User: The target is a response regulator.

Target sequence: MGRRILVIEDHADNLDLMVYLLGAFGYRVSTARNGREGLDCAARERPDVIICDIQMPVMDGYQVIHELKHNPDLAAIPVIAVTAFAMPGDRQKVMAAGFDGCFTKPIDAETFVQQMREFIPQGPQTGTQSGSHTDTGCEESGHDTDS

Starting binder: QSHYREAFLRQLRQFEFVLRFISRGHFERLDPEARRLLREIVRRVSSEDGEELVRSGEEFVEKFARALARVDPLAARVFRILFRQAKEALQQ

Folding the sequences together gives this model.
Amino acid sequence: MGRRILVIEDHADNLDLMVYLLGAFGYRVSTARNGREGLDCAARERPDVIICDIQMPVMDGYQVIHELKHNPDLAAIPVIAVTAFAMPGDRQKVMAAGFDGCFTKPIDAETFVQQMREFIPQGPQTGTQSGSHTDTGCEESGHDTDS
Amino acid sequence: QSHYREAFLRQLRQFEFVLRFISRGHFERLDPEARRLLREIVRRVSSEDGEELVRSGEEFVEKFARALARVDPLAARVFRILFRQAKEALQQ
């Protein structure tokens, strides 16, 4: 019923926590375990927001944001970084790359939820109209949080 | 010292915060024994008993985690992750 969020995260514990929290607040969550899978999912589903870990093997979050922002069909989708660094220079680098916000790891559940409410307006959206839940390179949260 | 204590209390608060979501989302789907376990965990985490629960209650909370996994495996994994993180912070 709520907005669709794509989470791109290669670390299983971080992914599980984010998916659970987002689902508990009514967001529809799809997941990708690497940057290439994330880009494919974004093109297919056109999510309302992308949450993307920066530190991933092979294709990192900077490469992901670069490809998103240089694809006219996807460039308007807000992208929020997740990163292990919280140094002032790190935030400036993240924002300069085109991210619309950033979280630091480790994910604090209460802070995460509050900041997500600020980044993602609440309310019913039809953000899945153009996309089917099928499939290719994209996984909805297929865990027991799907209805 | 106080740095480690603050880290533990933050992790315990995080465990409590998410536990409340688990309770709201799943209480009605749990069998009566699991409901009793959940109520007791919530009670202890919300009180001064939370530290002792983390210190010595692993077997007790795991009994609940197994029951939760039968209705929501993701919630059970998250529950276990957060309990482990609190325990690790306490052992600092």

Expert: All structures and outcomes here are computed from predictions of the binding interface, not measured.

User: The first variant puts methionine in place of the binder's Phe60 and tryptophan in place of Gln85, neither of which steadily touches the target. Is it predicted to bind worse than the starting design?

Expert: No, it is predicted to bind better, and becomes the parent. Trp85, on helix 4, packs against target Leu17, while Met60 stays off the interface and binder His26 loosens from target Tyr20. Covering a leucine with a large ring plausibly helps, though neither substitution is tested alone.

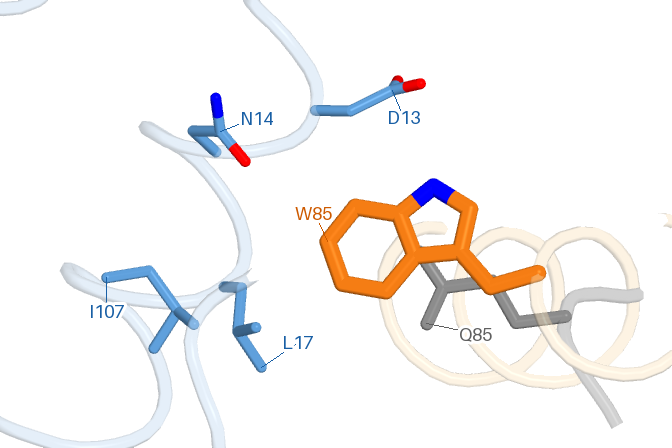
Tryptophan in place of Gln85 near target Asp13, Asn14, Leu17 and Ile107, with the old side chain gray, the new one orange and the target's residues blue. In every panel, a dashed line is a polar contact in that particular model; the text counts only contacts that most of the models share.

User: Binder His26, on helix 1, now only grazes target Tyr20. What does serine in its place do to the complex?

Expert: It strengthens the predicted complex and is carried forward. Ser26 makes no lasting contact, but the backbones of binder Phe21 and Ile22 now hydrogen-bond to target Tyr20, and Phe21 packs against it. The smaller residue may let the helix settle closer.

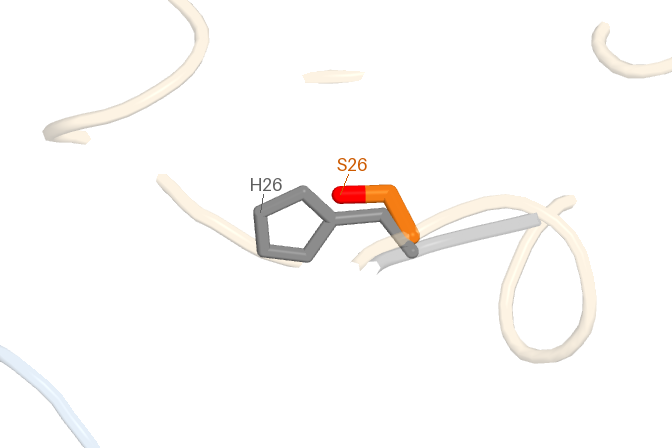
Serine in place of His26, with the old binder laid onto the new pose and no target residue near enough to draw.

User: Next come asparagine in place of Gln14, valine in place of Phe21 and methionine in place of Arg24. Gln14 lies against target Asp108 and Ala109, hydrogen-bonding to the latter's backbone; Phe21 contacts target Tyr20 and Phe25; Arg24 has no steady partner. Is binding better or worse?

Expert: Better in the prediction, making this the parent. The pose shifts, and Asn14 hydrogen-bonds to the backbone of target Ile107 and Ala109. Val21 still packs on both aromatic rings, Met24 stays free, and binder Leu82 reaches target Leu17. The backbone bonds to target Tyr20 disappear, and binder Val18 leaves that ring. The shorter amide may fit the target's backbone better, but the credit cannot be divided.

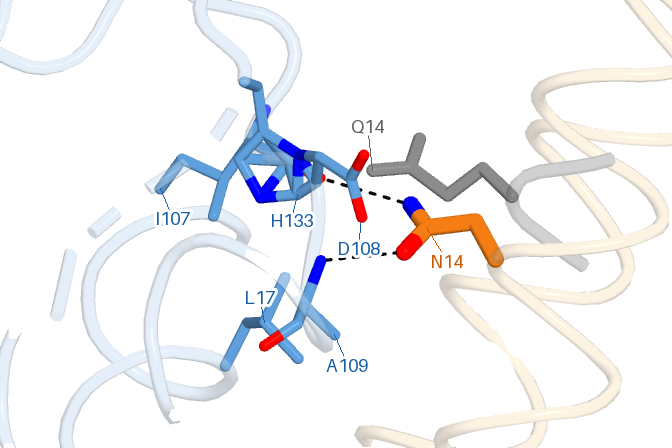
Asparagine in place of Gln14, near target Leu17, Ile107, Asp108 and Ala109.

User: Binder Ser46, on helix 2, is off the interface. Is the binder worse with alanine in its place?

Expert: No, predicted binding is about the same, so the parent stays. Ala46 is equally out of contact.

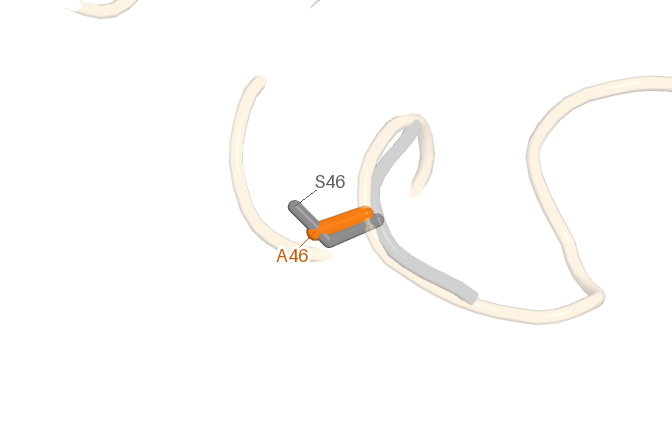
Alanine in place of Ser46, with no target residue close enough to show.

User: Binder Leu74 rests on target Asp16, Val19 and Tyr20, and binder Ile81 on target Asp13. What do tyrosine in place of Leu74 and methionine in place of Ile81 do?

Expert: They greatly weaken the modelled complex and are dropped. Both keep the old partners, Tyr74 adds hydrogen bonds to target Asp16, and binder Phe17 gains target Leu21. These contacts don't explain the loss.

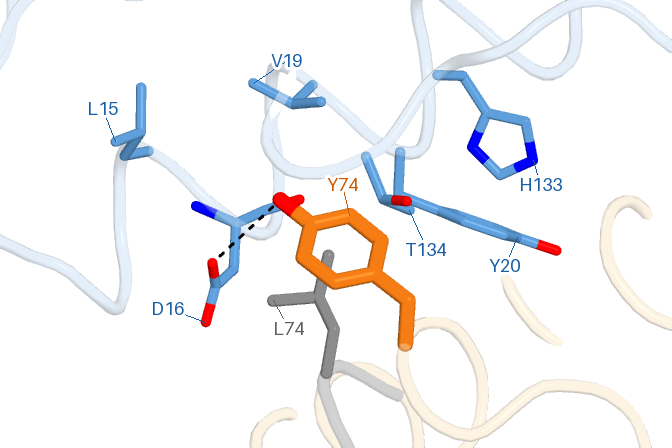
Tyrosine in place of Leu74, beside target Asp16, Val19 and Tyr20.

User: Take lysine in place of Phe17, leucine in place of Ile81 and glutamate in place of Leu82. The old residues pack, respectively, on the target's Ala109, Glu110 and Val113 patch, its Asp13 and its Leu17. Better or worse than the parent?

Expert: Far worse, by prediction. Lys17 forms salt bridges with target Asp108 and Glu110 but gives up Ala109 and Val113. Leu81 keeps its contact, while Glu82 hardly reaches target Leu17. Exposed salt bridges may be poor compensation for lost hydrophobic packing.

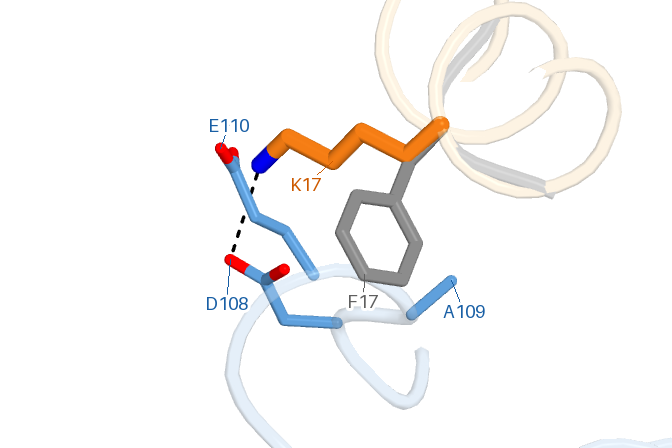
Lysine in place of Phe17 by target Asp108, Ala109 and Glu110, with the old binder superimposed on the new pose.

User: Now phenylalanine in place of Asn14, lysine in place of Arg20 and alanine in place of Leu74. Asn14 bonds to the target's backbone, Arg20 has no steady contact, and Leu74 covers target Asp16, Val19 and Tyr20. Is this a worse binder?

Expert: Yes, it is predicted to bind worse. Phe14 packs on target Leu17, Leu21 and Ile107, but its ring cannot make the amide's hydrogen bonds. Ala74 only brushes target Tyr20, Lys20 stays free, and neighboring contacts rearrange. The lost bonds or the lost leucine packing could be responsible.

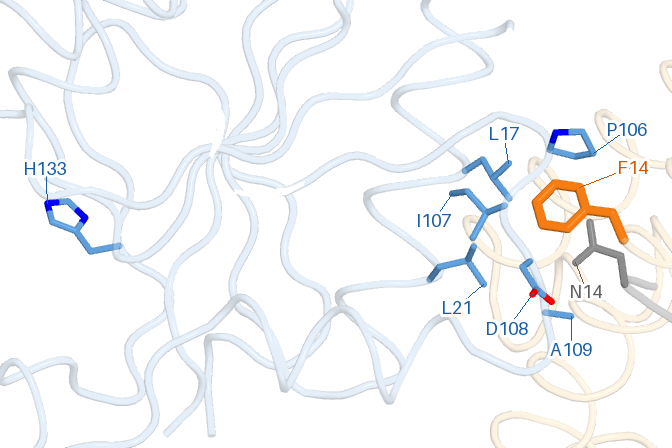
Phenylalanine in place of Asn14, among target Leu17, Leu21, Pro106, Ile107 and Ala109.

User: What does histidine in place of the binder's noncontacting Arg20 do to the complex?

Expert: Nothing notable in the prediction, and the parent is kept. His20 finds no partner either.

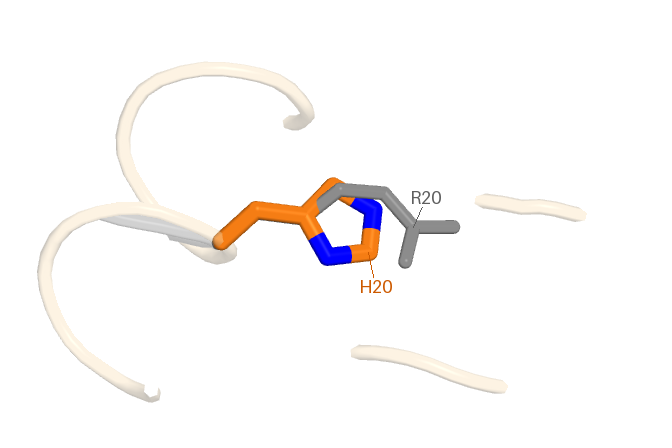
Histidine in place of Arg20, with the old binder overlaid on the new pose and no target residue within drawing range.

User: Consider tyrosine in place of Met24, which has no steady contact, and leucine in place of Ala75, which sits against target Tyr20. Better or worse?

Expert: Much worse, as modelled. Tyr24 stays free and Leu75 still meets target Tyr20, but the pose shifts. Helix 1 loses packing on target Tyr20, Phe25 and Val113, while gaining a touch on Pro106 and a salt bridge to Glu110. Leucine may be too bulky for alanine's space.

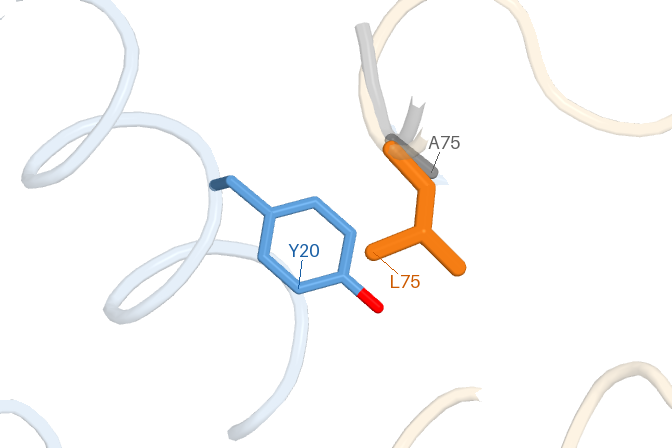
Leucine in place of Ala75, next to target Tyr20.

User: Binder Gln11 skims target Pro106, and binder Arg20 is free. Is the binder worse with tryptophan in place of each?

Expert: Yes, expected binding is worse. Trp11 packs on target Pro106 and Trp20 grazes target Phe25. The contacts offer no clear reason for the decline.

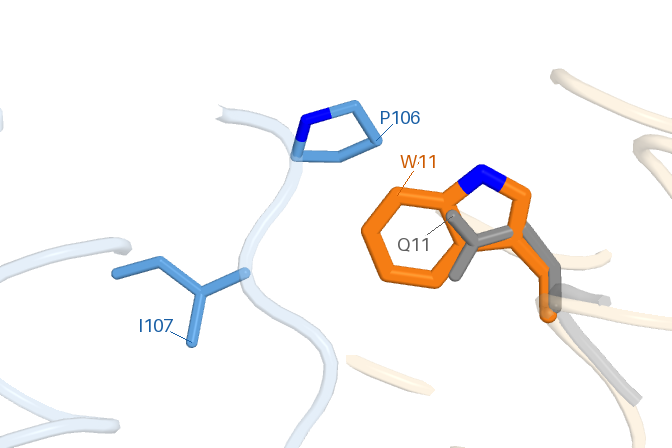
Tryptophan in place of Gln11, near target Pro106 and Ile107.

User: What about serine in place of the noncontacting Met24, with proline in place of Asp72, a binder loop residue that just reaches target Tyr20?

Expert: The predicted complex is much weaker, with no reliable pose from which to read contacts. Proline might distort the loop leading into helix 4, or serine might destabilize helix 1.

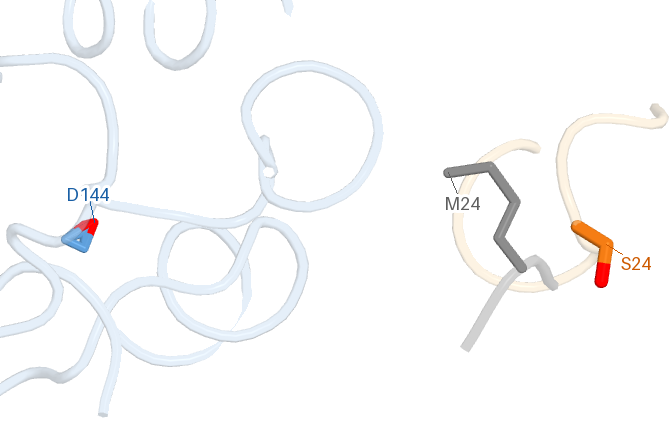
Serine in place of Met24, with target Asp144 drawn.

User: Binder Val78 packs on target Asp16, Leu17 and Tyr20. Does alanine in its place leave binding better or worse?

Expert: Neither; predicted binding looks about equal, and valine stays. Ala78 retains only target Tyr20, but binder Asn14 gains target Asp108 and binder Trp85 gains target Pro106, which may compensate.

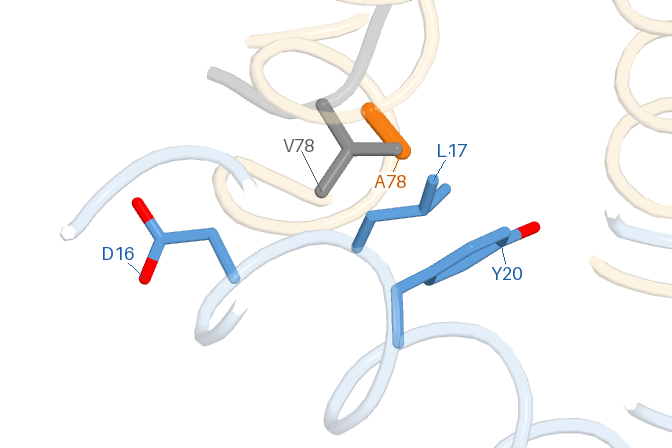
Alanine in place of Val78, facing target Asp16, Leu17 and Tyr20.

User: Try valine in place of Ile22, glutamate in place of Leu74 and leucine in place of Ala75. All the old residues contact target Tyr20, and Leu74 also meets target Asp16 and Val19. Is the binder worse?

Expert: Yes, it is predicted to be far worse. Val22 loses the tyrosine, Glu74 scarcely reaches it, and Leu75 keeps it. The pose shifts much as it does in the earlier Leu75 variant, pulling helix 1 off target Phe25 and Val113. That again suggests crowding, though glutamate could also be repelled by target Asp16.

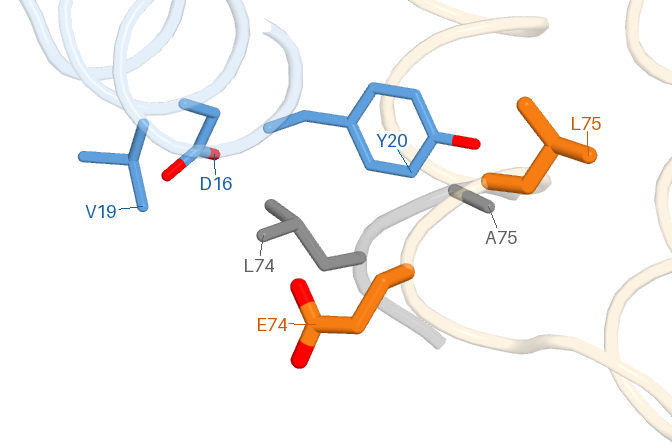
Glutamate in place of Leu74 and leucine in place of Ala75, by target Asp16, Val19 and Tyr20.

User: What do arginine in place of Glu6, glutamine in place of Met60 and threonine in place of Ile81 do? Only Ile81 has a steady partner, target Asp13.

Expert: Nothing notable to computed strength, so the parent stands. Thr81 keeps the packing and adds a hydrogen bond to target Asp13, Gln60 stays free, and binder Leu74 loses target Val19. Arg6 forms a salt bridge with target Asp146, in a probably flexible tail where it may count for little.

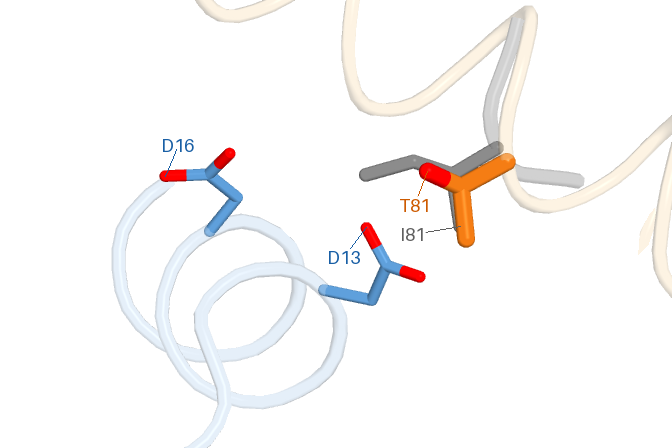
Threonine in place of Ile81, near target Asp13 and Asp16.

User: Binder Phe17 covers target Ala109, Glu110 and Val113, and binder Arg84 forms a salt bridge with target Asp13. Is binding better or worse with methionine in place of Phe17 and proline in place of Arg84?

Expert: Far worse, the prediction says. Met17 no longer reaches target Val113, and Pro84 loses the salt bridge. Proline also tends to disrupt helices, so either substitution could be costly.

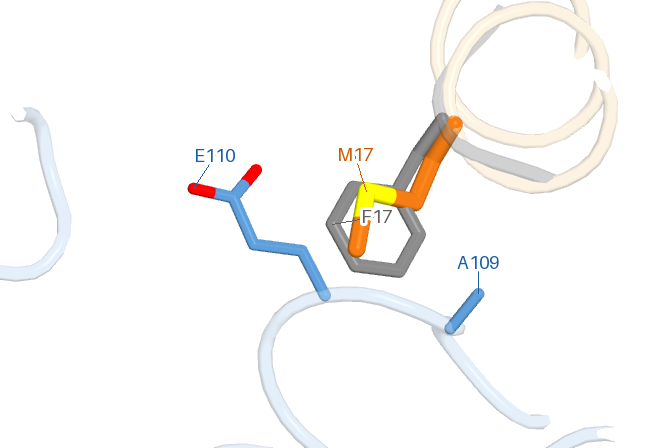
Methionine in place of Phe17 beside target Ala109 and Glu110, with the old binder laid over the new pose.

User: Is the binder worse with only glutamate in place of Leu82, which packs on target Leu17?

Expert: No, it is predicted to bind about the same, and the parent is unchanged. Glu82 makes only a glancing contact with that leucine, while binder Trp85 gains target Asp13. The earlier loss with Lys17, Leu81 and Glu82 therefore probably owes more to the other substitutions.

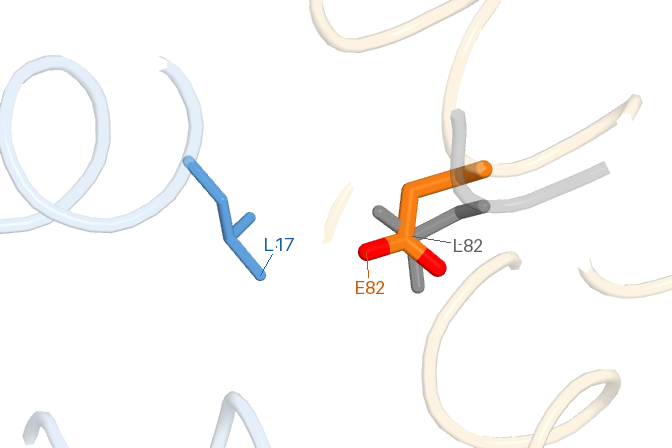
Glutamate in place of Leu82, next to target Leu17.

User: Take methionine in place of Phe17, threonine in place of Asp72 and tyrosine in place of Arg77. Phe17 covers the target's Ala109 patch, Asp72 grazes target Tyr20, and Arg77 forms a salt bridge with target Asp16. What happens to the complex?

Expert: It weakens greatly in the prediction, and no trustworthy pose emerges. Losing the ring, altering the loop and removing the positive charge could each contribute.

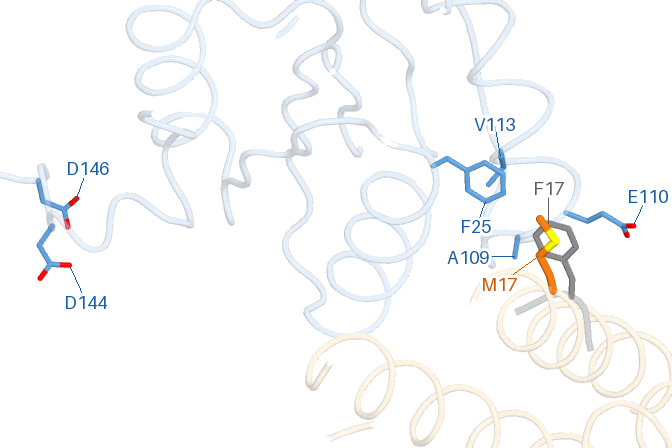
Methionine in place of Phe17, with target Phe25, Ala109, Glu110 and Val113 drawn.

User: Which design is best overall, and what does this target want?

Expert: The best is the parent carrying Asn14, Val21, Met24, Ser26, Met60 and Trp85. It is predicted to bind far better than the start, with a confidently modelled interface.

Final sequence: QSHYREAFLRQLRNFEFVLRVISMGSFERLDPEARRLLREIVRRVSSEDGEELVRSGEEMVEKFARALARVDPLAARVFRILFRWAKEALQQ

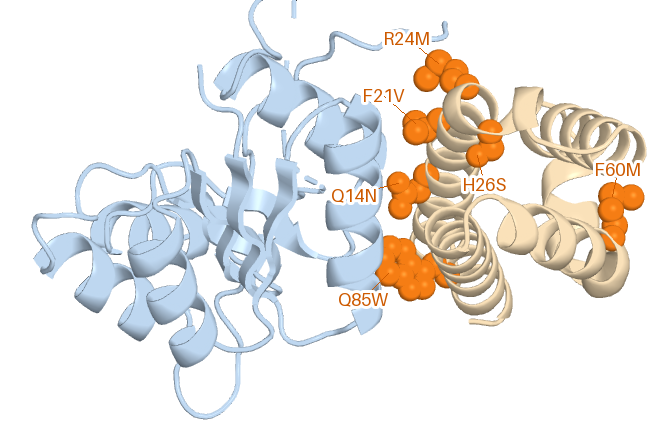
The whole final complex, with the target pale blue, the binder pale orange and side chains that differ from the start as orange spheres.

The predictions favor an interface carried by helices 1 and 4. On helix 1, they favor a short amide at binder position 14 bonding to the backbone of target Ile107 and Ala109, and an aromatic ring at 17 covering target Ala109, Glu110 and Val113. Compact hydrophobic residues at 21 and 22 meet target Tyr20, with 21 also reaching Phe25, and serine is preferred to histidine at 26.

On helix 4, they favor leucine at 74 and alanine at 75 against target Tyr20, tryptophan at 85 on target Leu17, and arginines at 77 and 84 paired with target Asp16 and Asp13. Binder positions 78 and 82 tolerate alanine and glutamate, respectively.

Variants that replace binder Phe17 or Leu74, enlarge Ala75, alter Asp72 or remove either of those arginines all fare worse in the predictions. Each carries other substitutions too, so these are cautions rather than isolated effects. Extra hydrogen bonds, salt bridges or large rings do not by themselves ensure stronger predicted binding.